# Mutations in a minibinder designed against Desulfonema ishimotonii RatA

The target is the ribosome association toxin RatA from Desulfonema ishimotonii.

Target sequence: MRSMSMALTLLLLFHPALLFPQKSPRHRFSHTENTYTFSGTFRIRADPACLLTILYEFDHFRQFMSHVKDIRCTRKGTGWYEVRYRYSRIFYSAETTFRRTLDLKKWKVDYEMISIRQSGLITPDIISITGYYSLTPEADGFRVTFFQQGKLASRMLSGVFFYHAEKEAIGFLKKMRQYARTHCH

Starting binder sequence: GLEEAKAQLADFQDKSRRAKKSLRQLRRALANGEGDEDETRDNIERTEMFIAGIAKEIPRLKRLIAALQ

All structures and outcomes here are computational predictions, with no laboratory measurement behind them.

## Trial 1: D42→S

D42, in the binder's second helix, makes no steady contact with the target. Comparing D42→S with the parent sequence, predicted binding favors the parent by a wide margin. The variant has no reliable docked position. Serine removes a negative charge, but the contacts do not explain so large an effect.

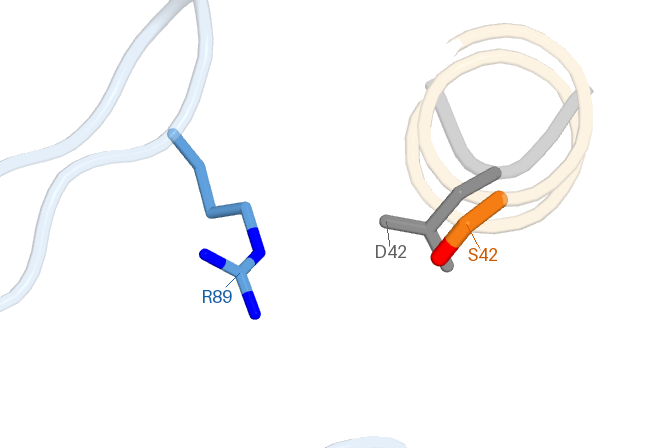
D42→S near target R89, with the old side chain gray, the new one orange and target residues blue. Dashes in these pictures mark polar contacts in a single prediction; the text counts only contacts that most of the models share.

## Trial 2: K6→E and S22→A

In the binder's first helix, K6 has no lasting target contact and S22 rests against target F91. The modelled interface after both mutations is plausibly as stable as before. E6 also makes no steady contact, and A22 still meets F91, suggesting that the serine hydroxyl is dispensable. Neither mutation is kept.

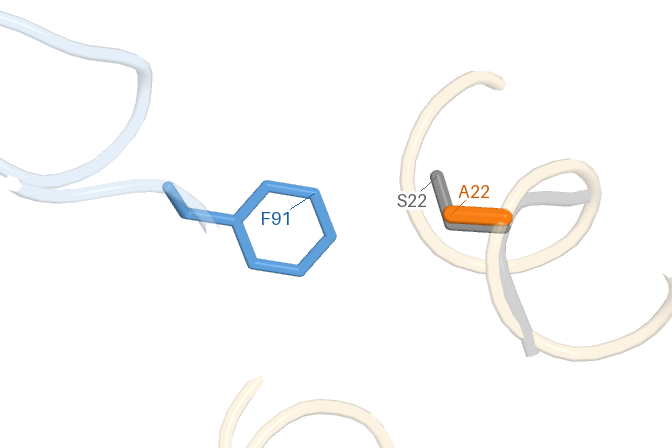
S22→A beside target F91.

## Trial 3: K15→V, E45→Q and R60→D

Binder K15 lies against target L121 and hydrogen-bonds to its backbone. E45 hydrogen-bonds to target Y163 and forms a salt bridge with K167, while R60 sits near the like-charged target R155. Taken together, the mutations appear to disfavor predicted binding strongly. No dependable pose emerges. Valine cannot supply lysine's side-chain hydrogen bond and glutamine cannot form a salt bridge, losses that may outweigh any relief of repulsion at position 60.

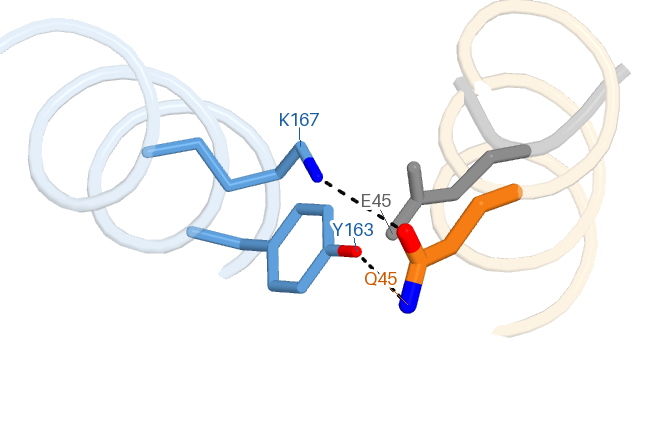
E45→Q with target Y163 and K167.

## Trial 4: N43→W, R46→N and F50→W

Binder N43 touches target I90, and F50 contacts target F91, L121 and I122. R46 lies against target R89, I90 and H164, pairing with E168 but sharing the charge of R89. Introducing these mutations gives much looser predicted binding. The variant cannot be placed with confidence. The tryptophans may crowd the interface while asparagine leaves a gap, but their effects cannot be separated.

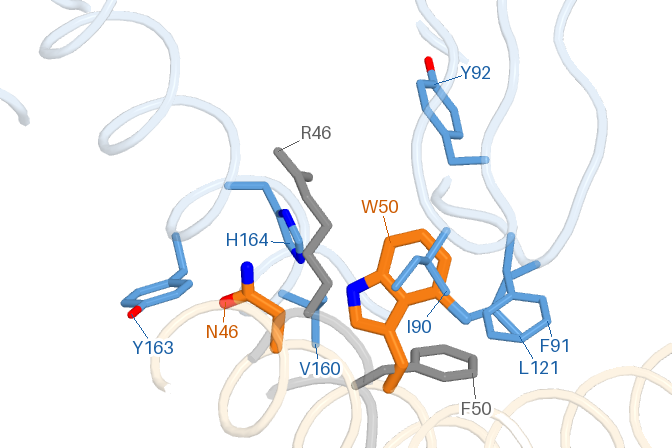
F50→W and R46→N among target residues including I90, F91, L121 and H164.

## Trial 5: R18→L, E45→D and I54→K

Binder R18 leans on target L121, E45 bonds to target Y163 and K167, and I54 touches target L157. With these mutations, computed binding comes out far weaker than for the parent sequence. The binder's placement is again uncertain. Aspartate may be too short to reach glutamate's partners, and lysine brings a charge to a hydrophobic contact; either could contribute.

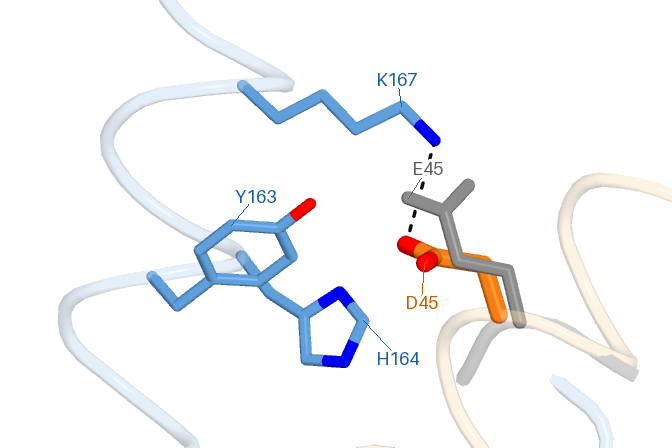
E45→D with target Y163, H164 and K167.

## Trial 6: G1→N, Q13→K and R46→W

Binder G1 and Q13 have no steady target contacts. R46 meets target I90 and H164 and sits between attraction to E168 and repulsion from R89. Grafting these mutations onto the parent sequence improves its predicted grip on the target.

W46 lies against I90 and H164, while N1 and K13 remain unengaged. Elsewhere, binder D42 gains a salt bridge to target R89, L26 reaches target I90, and E57 hydrogen-bonds to the backbone of target L157. A broad, neutral ring may suit this site by adding packing and removing repulsion, although its contribution is not isolated. All three mutations are carried forward.

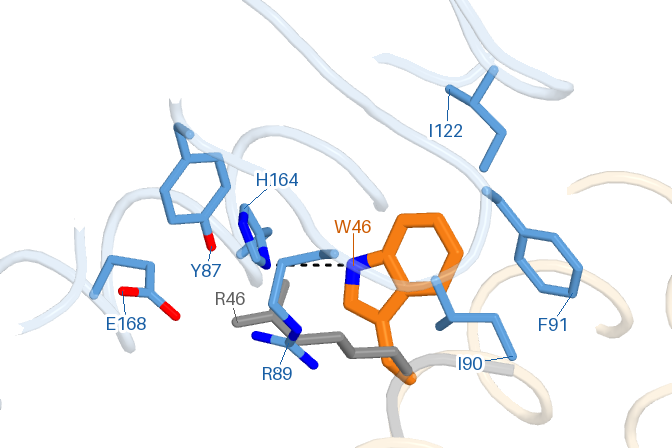
R46→W among target residues including R89, I90, H164 and E168.

## Trial 7: A19→E, F50→S and E57→R

Binder A19 touches target F91, and F50 packs against F91 and I122. E57 contacts target M156 and L157, bonding to the latter's backbone. Between this variant and the parent sequence, the predicted advantage lies heavily with the parent. No convincing pose is found. Adding a charge beside F91 and removing an aromatic ring probably undermine hydrophobic packing, and the charge reversal at 57 may also matter.

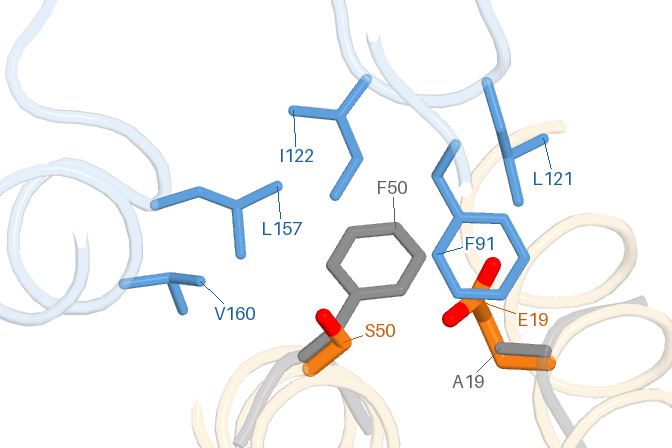
F50→S and A19→E near target F91, L121 and I122, with the variant laid onto the earlier design's pose.

## Trial 8: E57→Y

Binder E57 lies along target M156 and L157 and hydrogen-bonds to the L157 backbone. After E57→Y, the modelled interface is plausibly less stable. Y57 only grazes target R155 and G159, and binder L26 loses target I90. The ring apparently fails to replace the contacts that glutamate makes with this loop.

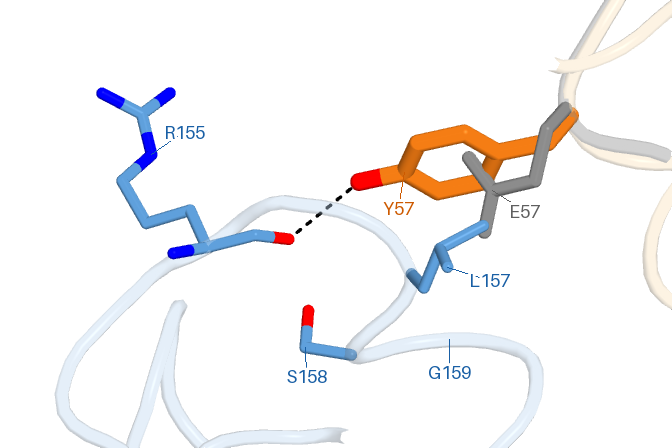
E57→Y near target R155, L157 and G159, with the old binder laid onto the new pose.

## Trial 9: A19→L

Binder A19, in the first helix, contacts only target F91. Taken on its own, A19→L appears to favor binding in the prediction. L19 reaches target L121 and I122 as well as F91, probably filling hydrophobic space that alanine leaves open. Binder I54 regains target L157, although F50 loses F91 and the hydrogen bonds from K15 and E57 to the target backbone disappear. The mutation joins the parent sequence.

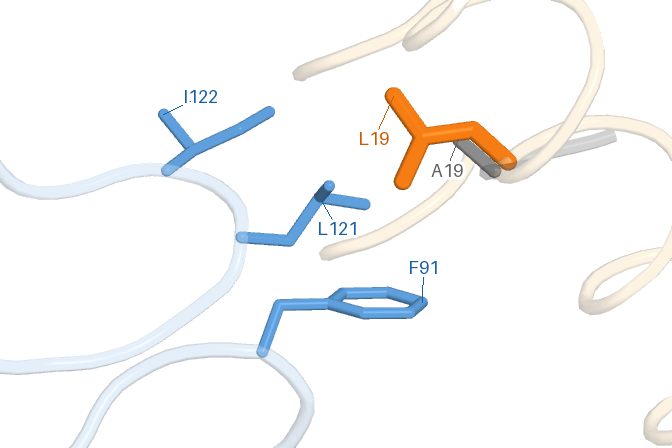
A19→L with target F91, L121 and I122.

## Trial 10: G53→A and A55→K

In the binder's second helix, G53 brushes target L157 and A55 makes no steady contact. Introducing both mutations gives tighter predicted binding.

A53 lightly touches target L157 and V160, and K55 remains unengaged. Binder W46 trades target I90 for V160 and F161, while E45 gains packing against target H164. Alanine favors helices more than glycine does and may help seat this one, but neither mutation is tested alone. Both are retained.

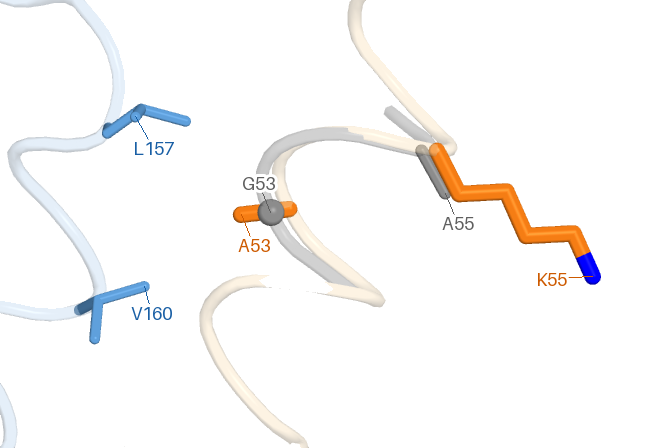
G53→A and A55→K, with target L157 and V160.

## Trial 11: W46→H

Binder W46 now packs against target R89, V160, F161 and H164. With W46→H, predicted binding comes out weaker than for the parent sequence. H46 hydrogen-bonds to R89 and H164 but does not reach V160 or F161, and binder E45 and M49 lose their packing on H164. The new polar bonds apparently cannot compensate for the smaller nonpolar surface.

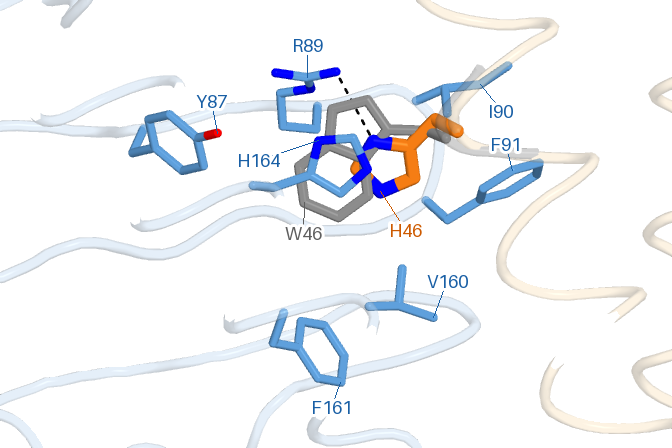
W46→H among target residues including R89, V160, F161 and H164.

## Trial 12: L19→F and F50→Y

Binder L19 contacts target F91, L121 and I122, while F50 contacts target F91, I122, V160 and F161. Grafting both mutations onto the parent sequence greatly loosens its predicted grip. F19 loses L121. Y50 gives up F91 and F161 for target T123 and L157, and binder W46 also loses F161. A rigid ring at 19 and an added hydroxyl at 50 may together disturb a close hydrophobic fit.

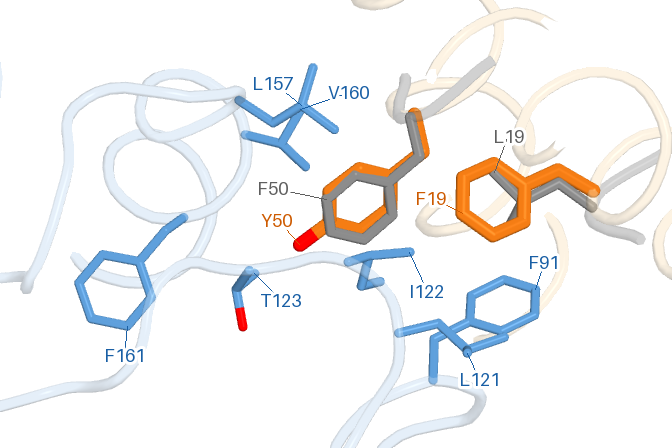
F50→Y and L19→F among target residues including F91, L121, I122 and F161.

## Trial 13: K13→Q, W46→R and F50→L

Binder K13 has no steady target contact. W46 and F50 share target V160 and F161, with W46 also touching R89 and H164, and F50 touching F91 and I122. Set against this variant, the parent sequence has the advantage in predicted binding.

Q13 stays unengaged. R46 recovers the salt bridge to target E168, but also its proximity to the like-charged R89, which no longer pairs with binder D42. Neither R46 nor L50 reaches F161, and binder L19 loses target I122. Renewed repulsion and reduced aromatic packing are both plausible causes.

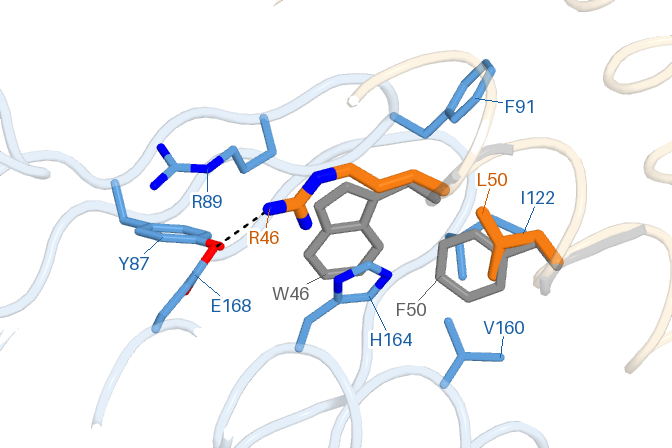
W46→R and F50→L among target residues including R89, F91, V160 and E168.

## Trial 14: F12→Y, L26→I and E45→L

Binder F12 rests on target M156 and L157, and L26 on target I90. E45 packs against target Y163 and H164, with a hydrogen bond to Y163 and a salt bridge to K167. The modelled interface after these mutations is plausibly less stable. I26 keeps I90, but Y12 loses L157, and L45 retains the packing without the polar bonds. Either loss could account for the decline.

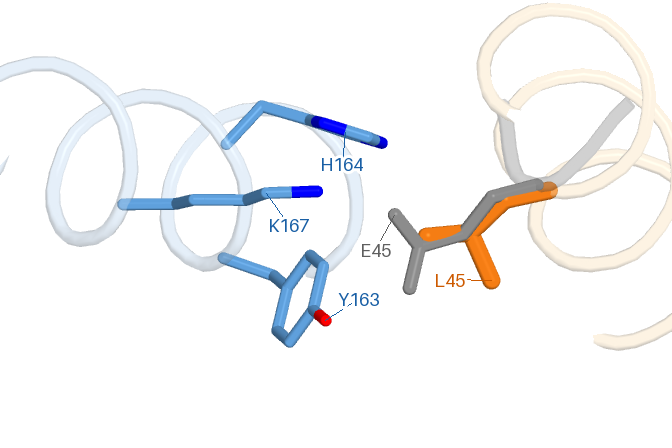
E45→L with target Y163, H164 and K167.

## Trial 15: L19→Y

Binder L19 sits against target F91, L121 and I122. Taken alone, L19→Y appears to disfavor predicted binding sharply. Like F19, Y19 keeps F91 and I122 but loses L121. Binder W46 also loses target V160 and F161, and E45 no longer packs against target H164. The site seems to accommodate leucine better than an aromatic ring, whose bulk may shift the neighboring helix.

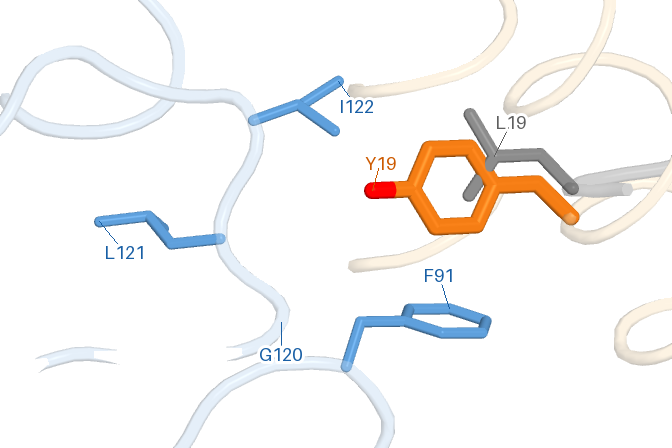
L19→Y with target F91, G120, L121 and I122.

## Trial 16: Q8→N and F50→Y

Binder Q8 only skims target M156, while F50 packs against target F91, I122, V160 and F161. Introducing both mutations gives looser predicted binding.

N8 makes no steady contact, and Y50 exchanges F161 for target L157. Binder L19 and S22 lose target F91, while W46 gains F91 and a hydrogen bond to H164 but loses R89. Binder D42 also approaches the like-charged target E168. Both Y50 variants lose F161, suggesting that the hydroxyl fits poorly, although neither isolates it.

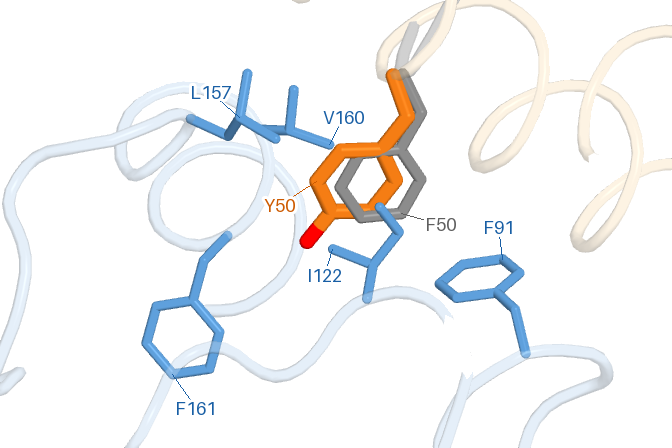
F50→Y with target F91, I122, L157, V160 and F161.

## Final design and target preferences

The best design is that of trial 10, carrying G1→N, Q13→K, A19→L, R46→W, G53→A and A55→K. Its interface is confidently modelled, and its predicted binding is far better than that of the starting binder.

Final binder sequence: NLEEAKAQLADFKDKSRRLKKSLRQLRRALANGEGDEDETRDNIEWTEMFIAAIKKEIPRLKRLIAALQ

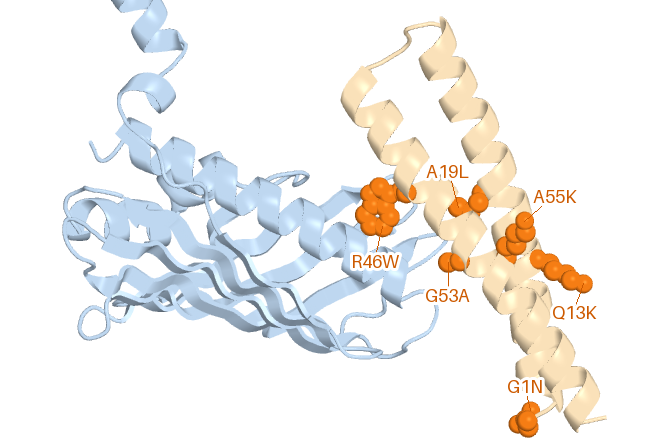
The final complex, with the target pale blue, the binder pale orange and side chains that differ from the start shown as orange spheres.

The predictions favor a hydrophobic center built from binder positions 19, 46 and 50. Leucine at 19 spans target F91, L121 and I122, and tryptophan at 46 covers target R89, V160, F161 and H164. Phenylalanine at 50 bridges the two patches, though it is only ever changed alongside other residues. Binder F12 and I54 extend the nonpolar contact to target L157, and alanine at 53 may support the helix.

At the edge, the predictions favor acidic side chains: D42 facing target R89 and K167, E45 facing target Y163 and K167, and glutamate over tyrosine at 57. They argue most directly against tyrosine at 19, histidine at 46 and serine at 42. Evidence from combined mutations also cautions against phenylalanine or a charge at 19, arginine at 46 beside target R89, shortening or neutralizing E45, and replacing F50 with a smaller, larger or more polar side chain.